# Tuning a nanobody against the inhibitor of trypsin and Hageman factor

The surface this nanobody covers is a mostly helical patch on a small plant protein, the inhibitor of trypsin and Hageman factor. It mixes nonpolar side chains with several glutamates, a histidine and an arginine.

Target sequence: MTTCPDGKSSWPELVGVHGEAAAAIIERENLNVKAGVVKEGTLVTTDFRCDRVRVWVDSYGIVSMAPKIG

Starting nanobody: EVQLLESGGGLVQPGGSLRLSCAASGRLSNLVALAWFRQAPGKERELVSEIILGTRLNYADSVKGRFTISRDNSKNTLYLQMNSLKPEDTAVYYCNALILLSSSVPDYWGQGTLVTVSS

Computed backbone of the complex, before any changes:
Amino acid sequence: MTTCPDGKSSWPELVGVHGEAAAAIIERENLNVKAGVVKEGTLVTTDFRCDRVRVWVDSYGIVSMAPKIG
Amino acid sequence: EVQLLESGGGLVQPGGSLRLSCAASGRLSNLVALAWFRQAPGKERELVSEIILGTRLNYADSVKGRFTISRDNSKNTLYLQMNSLKPEDTAVYYCNALILLSSSVPDYWGQGTLVTVSS
């Protein structure tokens, strides 16, 4: 809930994909975001950004939950 | 290395149809996505459609219901069937392949094929 621009904001279809591939797919589908791979358990800021997608990955580097803008 | 060669572009009247083809050759192991992009005069290149991991199809909202992406698994050929064409579909259409290597995800582009929709 936010004032972010319209457009794709969530990528549930990428769960199970290699994190680097998922990040590349996200950035080609929404040119206004930067996607970065983050390992599960990493402490991150609690702010919200319309131009950021965190791609959470397990210990094998595989996307573990649906990437979304935030 | 991966090489992509598009064909099928041309001049067509509004409401008409064209089928674009993209022949892919070279080393295609670990293919992440095959896609069509387009770039109209004065605009940035935009994603038109893609096949992700061989099975998931995605379409830009502006082409849903009119364009269909597909591929021929036996010939490594990607297709874009374009129906109900409008002048705003005029653009150079590019084939793209996204490949997963050990620590990088390079993409490869074809040379483009021009589609002009005009009466």

All structures and binding outcomes here are computed predictions, not laboratory measurements. Residues are numbered sequentially along each chain, without an antibody numbering scheme. Each step makes one or more swaps in the current lead, the best nanobody so far.

## Step 1: Asn96 to Ser

Asn96, in the nanobody's CDR3 loop, hydrogen-bonds to target Arg28. The serine variant is predicted to be a poorer binder and is dropped. It cannot be placed reliably on the target, perhaps because serine is too short to keep that bond.

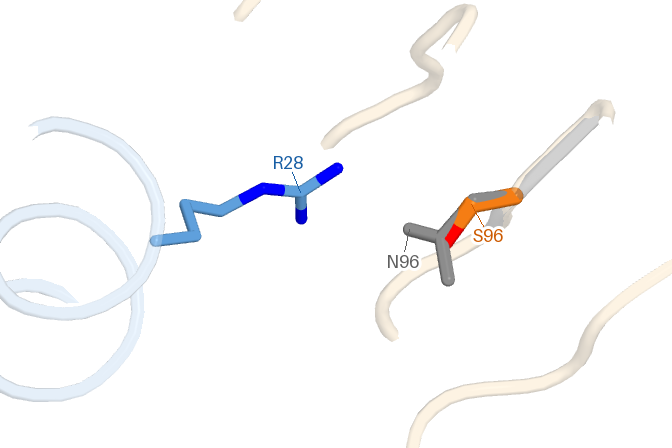
Asn96 to Ser beside target Arg28, overlaid on the earlier pose, with the old side chain gray, the new one orange and the target blue. These views use one predicted model apiece and draw its polar contacts as dashes; some don't hold up in repeat predictions, and the text doesn't count them.

## Step 2: Thr55 to Val, Pro106 to Tyr

Neither Thr55 in CDR2 nor Pro106 in CDR3 has a steady contact with the target. The swaps leave the modelled hold about as it was, so the lead stays. Neither new side chain finds a lasting partner.

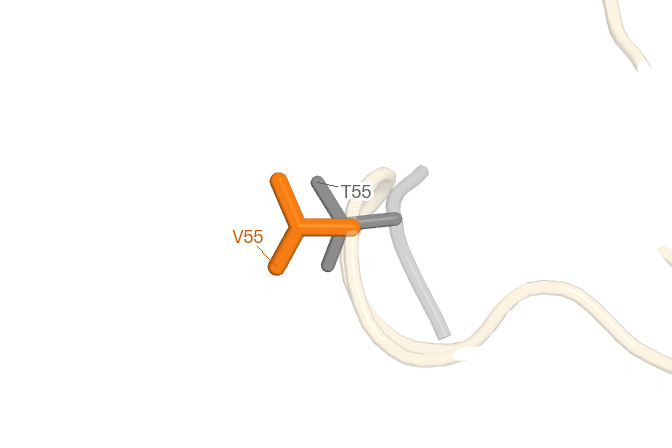
Thr55 to Val, with no target residue near enough to draw.

## Step 3: Leu53 to Trp, Leu98 to Trp

Leu53 in CDR2 rests against target Val17, and Leu98 in CDR3 against target Ala24 and Arg28. The predicted effect of two tryptophans is detrimental, and neither is kept. No clear binding arrangement emerges. The large rings may crowd the interface, though this step cannot separate their effects.

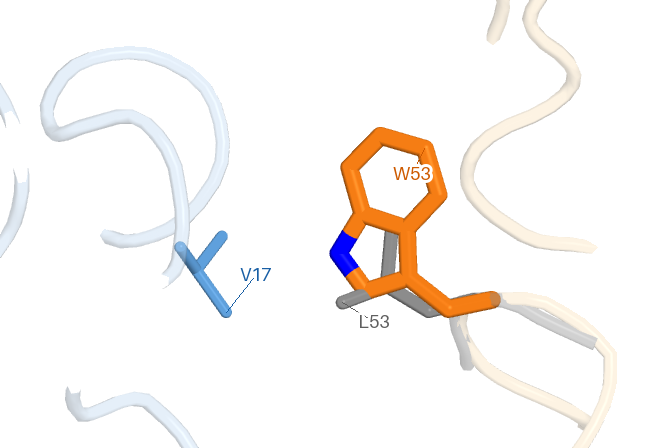
Leu53 to Trp beside target Val17, overlaid on the earlier pose.

## Step 4: Ala35 to Pro, Asn58 to Ser

Ala35 in CDR1 grazes target Arg28, while Asn58 in CDR2 hydrogen-bonds to target Glu29. The pair makes predicted binding weaker and is discarded. The complex becomes uncertain: proline may distort the backbone, serine may lose the bond, or both.

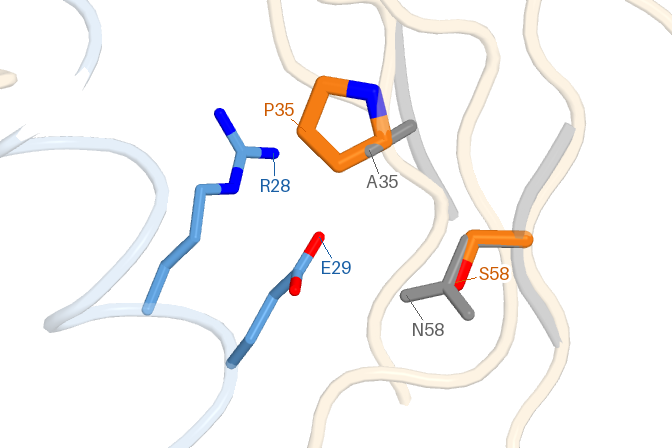
Asn58 to Ser and Ala35 to Pro near target Arg28 and Glu29, overlaid on the earlier pose.

## Step 5: Leu53 to Gln, Leu100 to Phe

Leu53 touches target Val17, and Leu100 in CDR3 touches target His18. The variant is modelled as roughly equivalent to the current lead, which stays. Both replacements keep those partners, while a few contacts shift elsewhere. Neither position seems to need leucine specifically.

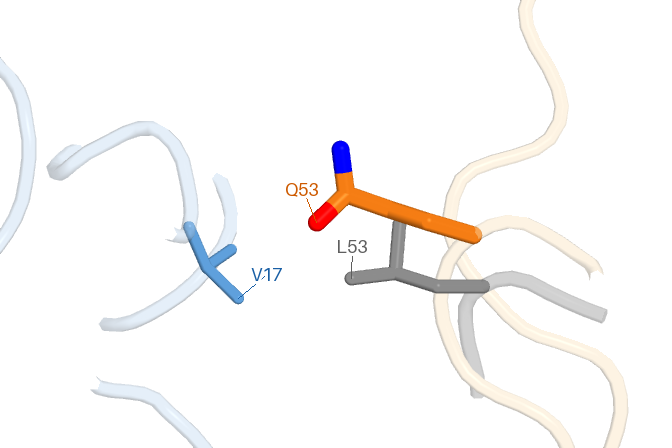
Leu53 to Gln beside target Val17.

## Step 6: Arg56 to Val

Arg56 in CDR2 lies against target Glu13 and forms a salt bridge with it, but also sits near the target's positive Lys8. Valine leaves the predicted grip essentially unchanged and is not adopted. It still touches Glu13, and losing an attraction along with a repulsion may roughly cancel out.

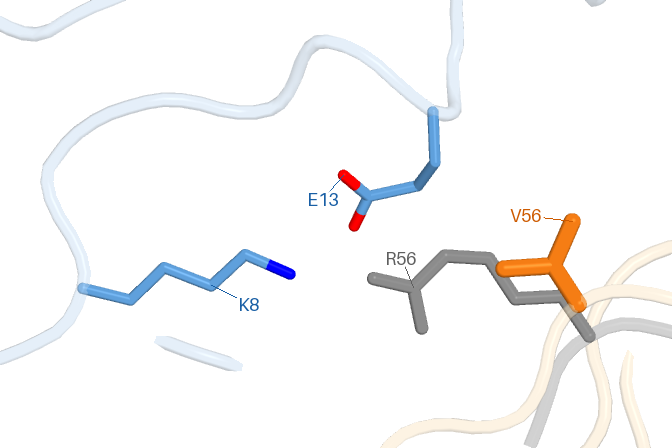
Arg56 to Val near target Lys8 and Glu13.

## Step 7: Asn96 to Phe

This swap puts an aromatic ring where Asn96 hydrogen-bonds to target Arg28. Its computed effect is unfavorable, so asparagine remains. The variant has no dependable placement. Phenylalanine cannot make the same bond and may be too bulky for the site.

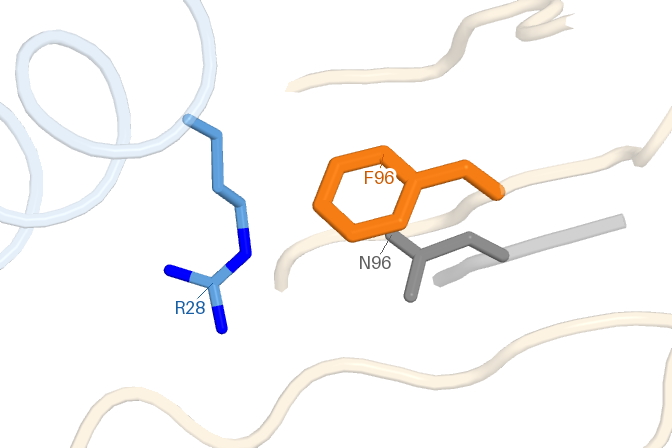
Asn96 to Phe beside target Arg28.

## Step 8: Leu98 to Trp

Leu98, which lies on target Ala24 and Arg28, now changes alone. Tryptophan makes expected binding weaker and is rejected. The complex is again unresolved, plausibly because the ring does not fit against the helix. This swap could account for step 3 by itself, leaving tryptophan at position 53 an open question.

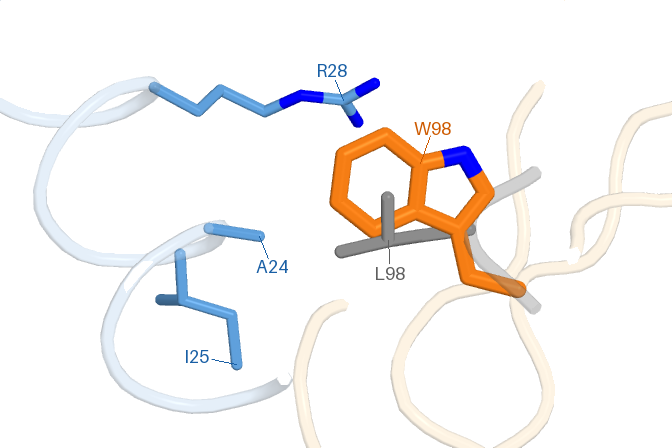
Leu98 to Trp near target Ala24, Ile25 and Arg28.

## Step 9: Leu100 to Asp, Asp107 to Gln

In CDR3, Leu100 leans on target His18, and Asp107 has no steady partner. The variant is predicted to be an improved binder and becomes the current lead.

Asp100 hydrogen-bonds to target His18 and touches both it and Ala21, while Gln107 reaches target Arg28. Elsewhere, nanobody Ile52 picks up target Leu14. A hydrogen-bond acceptor probably suits the histidine better than a plain hydrocarbon does, but either swap could be behind the gain.

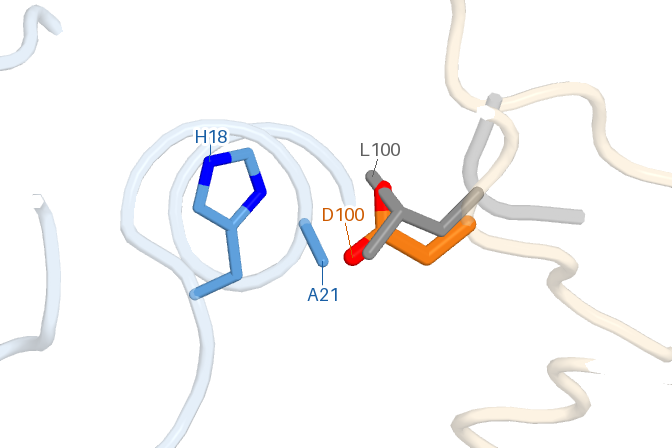
Leu100 to Asp beside target His18 and Ala21.

## Step 10: Arg56 to Lys, Val105 to Arg

In this lead, Arg56 hydrogen-bonds to the target backbone at Glu13 and Val15. Val105 in CDR3 sits on target Glu20, Ala21 and Ala24. The swaps leave the modelled hold looser and are dropped.

No trustworthy complex emerges. Lysine has fewer ways to donate hydrogen bonds than arginine, and a long charged side chain may fit poorly where valine meets two alanines.

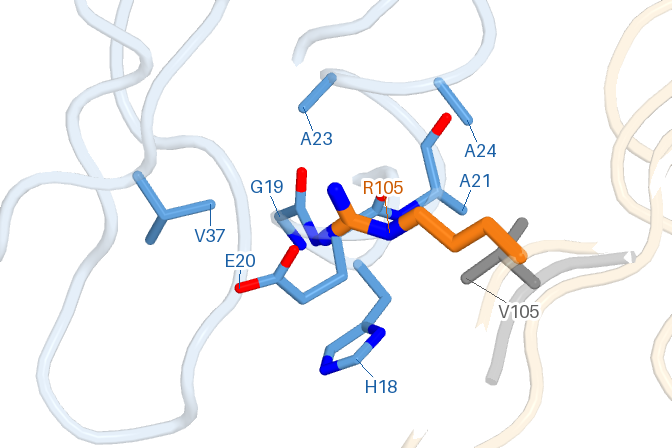
Val105 to Arg, overlaid on the earlier pose, near target residues including Glu20, Ala21 and Ala24.

## Step 11: Arg56 to His, Asn58 to Phe, Ser103 to Gly

Arg56 makes those same backbone bonds, Asn58 now hydrogen-bonds to target Glu13, and Ser103 in CDR3 has no regular contact. The predicted effect is favorable, and all three swaps enter the lead.

His56 rests on target Glu13, Phe58 meets target Lys8 and Glu29, and Gly103 has no steady partner. Target Arg28 gains a contact with framework Leu47 and a hydrogen bond with nanobody Gln107. The rings may help by covering the carbon stems of long charged side chains, though this step isolates no single swap.

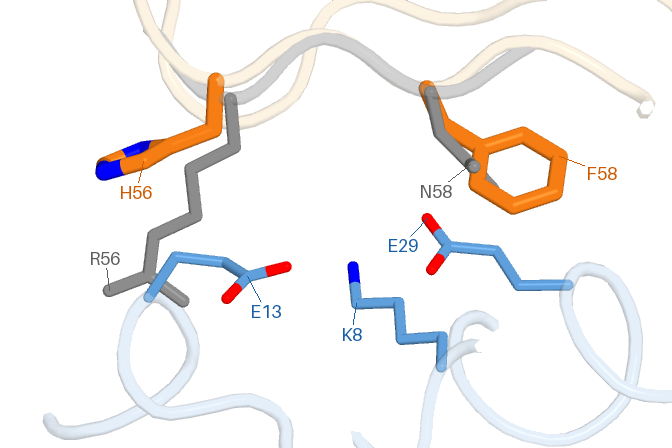
Arg56 to His and Asn58 to Phe near target Lys8, Glu13 and Glu29, with the old binder overlaid on the new pose.

## Step 12: Ser29 to Phe, Phe58 to Tyr

Ser29 in CDR1 has no lasting target contact, while Phe58 touches target Lys8 and Glu29. The pair makes computed binding weaker, so the lead stands.

Nanobody Phe29 finds no partner, and Tyr58 keeps only target Glu29. Nanobody Asp100 also loses a bond to the backbone of target His18. The added hydroxyl may shift the ring, but an indirect effect from CDR1 is also possible.

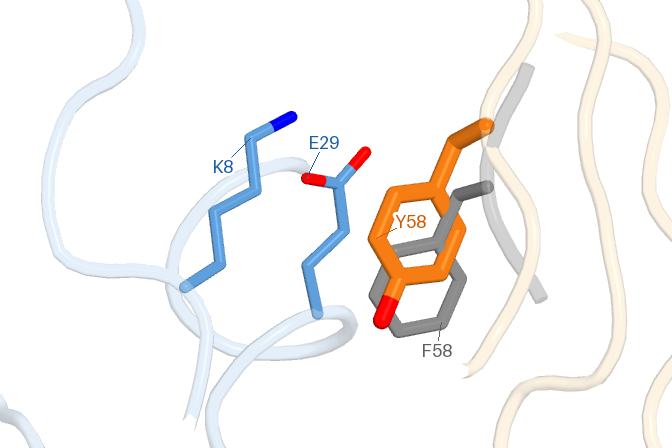
Phe58 to Tyr near target Lys8 and Glu29.

## Step 13: Asn30 to Gly, Ile52 to Leu

Asn30 in CDR1 makes no consistent contact, and Ile52 in CDR2 now touches target Glu13 and Ile25. The variant is modelled as a better binder and takes over as the lead.

Leu52 keeps both partners and adds target Leu14, while Gly30 has none. Moving the side chain's branch outward may improve the fit on this nonpolar patch, although glycine could contribute through loop shape.

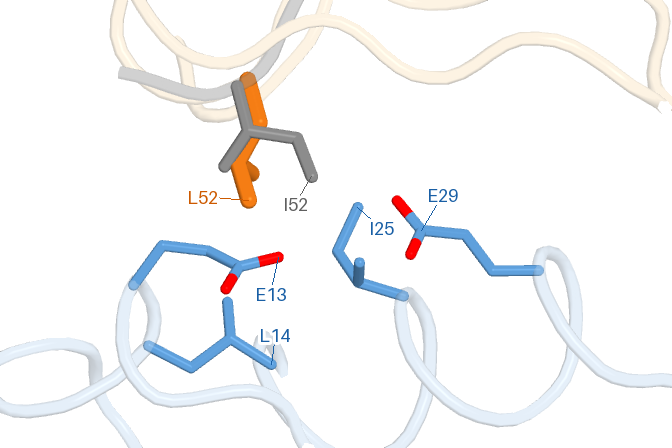
Ile52 to Leu among target Glu13, Leu14, Ile25 and Glu29.

## Step 14: Phe58 to Asn, Asn96 to Glu

Phe58 lies against target Glu29, and Asn96 hydrogen-bonds to target Arg28. The swaps leave the predicted hold far looser and are discarded.

Glu96 forms a salt bridge with Arg28, but Asn58 only brushes target Lys8 and Glu29. Framework Phe37 and Leu47 both lose contact with Arg28. The new charge pair apparently cannot make up for the lost packing.

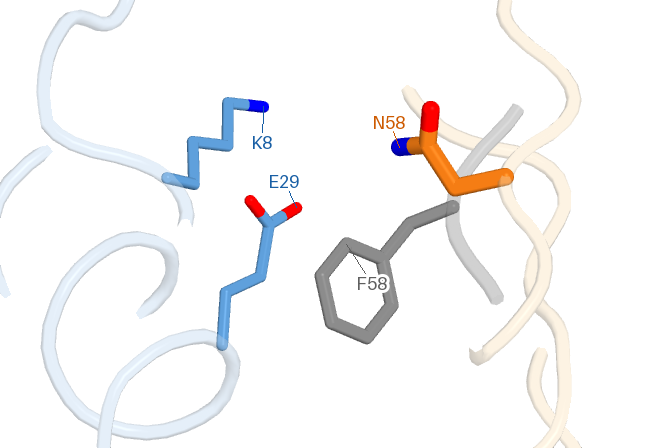
Phe58 to Asn near target Lys8 and Glu29.

## Step 15: Pro106 to Tyr

Pro106, still without a steady target contact, changes alone this time. The computed effect is favorable, and Tyr106 joins the lead.

Tyrosine has no steady partner either, so contacts do not explain the gain. Removing proline may let CDR3 settle differently. The same swap brought no gain in step 2, so its value may depend on the other residues present.

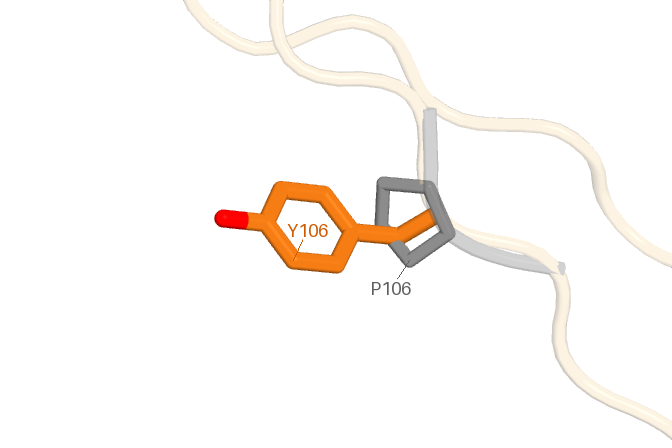
Pro106 to Tyr, with no target residue near enough to draw.

## Step 16: Leu52 to Ile, His56 to Arg, Phe58 to Asn

These swaps restore the starting CDR2. Leu52 touches target Glu13, Leu14 and Ile25, His56 touches Glu13, and Phe58 touches Glu29. The reversal makes predicted binding much weaker and is rejected.

Ile52 keeps only Ile25, and Asn58 hardly reaches Glu29. Arg56 forms salt bridges with both glutamates but sits near target Lys8. As in step 14, close packing seems to be worth more than added charge pairs.

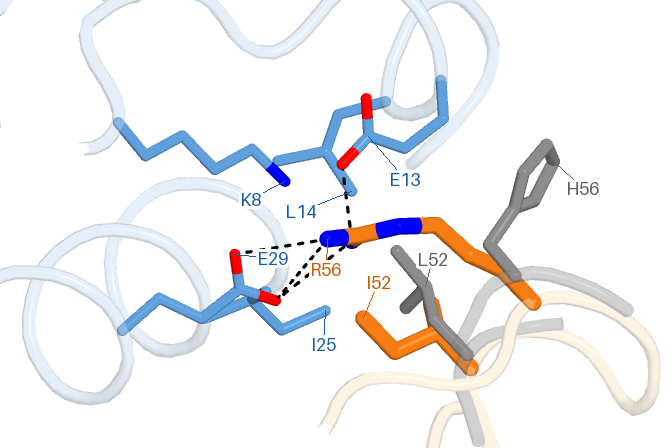
Leu52 to Ile and His56 to Arg among target Lys8, Glu13, Leu14, Ile25 and Glu29.

## Step 17: Phe58 to Gly

This swap removes the ring that rests on target Glu29. The variant is predicted to be a severely compromised binder, so Phe58 stays.

Gly58 makes no steady contact. Nanobody Leu47 also loses target Arg28, and Leu52 loses target Glu13 and Leu14. This single swap suggests that the ring helps seat its neighbors, though glycine's flexibility may add to the damage.

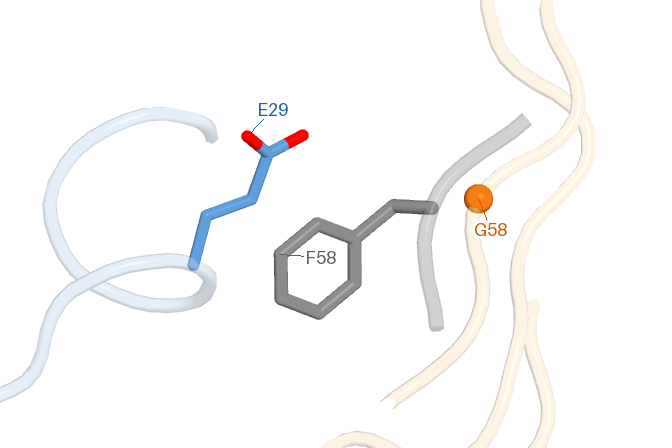
Phe58 to Gly beside target Glu29.

## Step 18: Asp100 to Leu, Gly103 to Ser

Asp100 hydrogen-bonds to target His18 and touches it and Ala21, while Gly103 skims target His18 and Glu20. Restoring the starting residues leaves the expected hold much looser, and the lead is unchanged.

Leu100 touches His18 without the bond, and Ser103 only grazes it. In CDR2, Leu52 loses target Leu14 and Leu53 loses target Val17. The missing hydrogen bond is a likely cause, consistent with step 9, but serine may also restrict the loop.

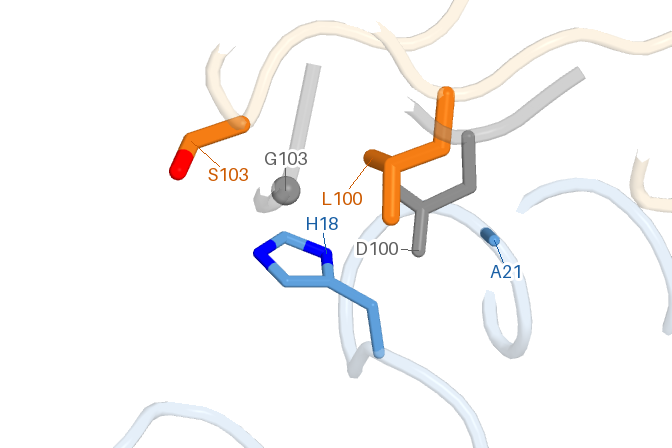
Asp100 to Leu and Gly103 to Ser near target His18 and Ala21.

## Step 19: Glu50 to Tyr, Val105 to Tyr

Glu50 in CDR2 forms a salt bridge with target Arg28 and lies against the like-charged target Glu29. Val105 touches target Glu20 and Ala21. The predicted effect is strongly detrimental, and both swaps are dropped.

The variant cannot be positioned with confidence. Tyrosine cannot supply the salt bridge, and either ring may be too large for its site.

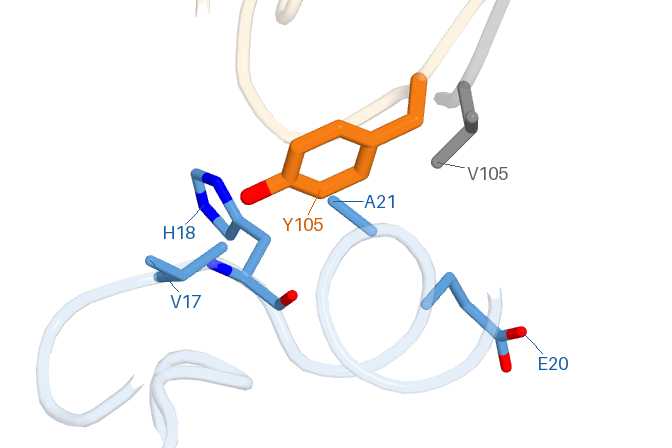
Val105 to Tyr near target Val17, His18, Glu20 and Ala21, overlaid on the earlier pose.

## The final design

The best design is the lead from step 15: EVQLLESGGGLVQPGGSLRLSCAASGRLSGLVALAWFRQAPGKERELVSEILLGTHLFYADSVKGRFTISRDNSKNTLYLQMNSLKPEDTAVYYCNALIDLSGSVYQYWGQGTLVTVSS

It carries Asn30 to Gly, Ile52 to Leu, Arg56 to His, Asn58 to Phe, Leu100 to Asp, Ser103 to Gly, Pro106 to Tyr and Asp107 to Gln. Its predicted binding is far better than the starting nanobody's, and its interface is modelled with confidence.

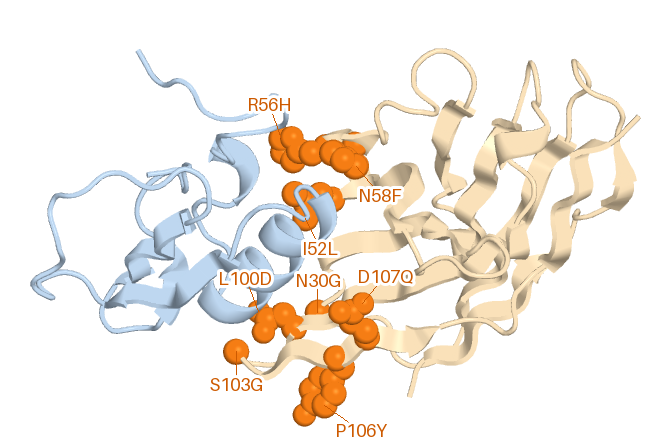
The final complex, with the target pale blue, the binder pale orange and the side chains that differ from the start as orange spheres.

## What this target wants from a binder

The predictions favor surrounding target Arg28. The nanobody supplies a salt bridge from Glu50, hydrogen bonds from the amides of Asn96 and Gln107, and nonpolar contact from framework Phe37 and Leu47.

In CDR2, they favor close packing: Phe58 on target Glu29, Leu52 across target Glu13, Leu14 and Ile25, and His56 on Glu13. Position 56 appears fairly tolerant, as does position 53 over target Val17. In CDR3, they favor a short hydrogen-bond acceptor, Asp100, at target His18 and a compact Val105 against target Glu20 and Ala21. Nanobody Tyr106 helps in this setting without a steady contact.

The clearest things to avoid in the binder are serine or phenylalanine at 96, tryptophan at 98 and removal of the ring at 58. Large residues at 50 and 105 are suspect too, though they appear only alongside other swaps. Despite the target's many charges, the predictions disfavor giving up snug packing to gain another salt bridge.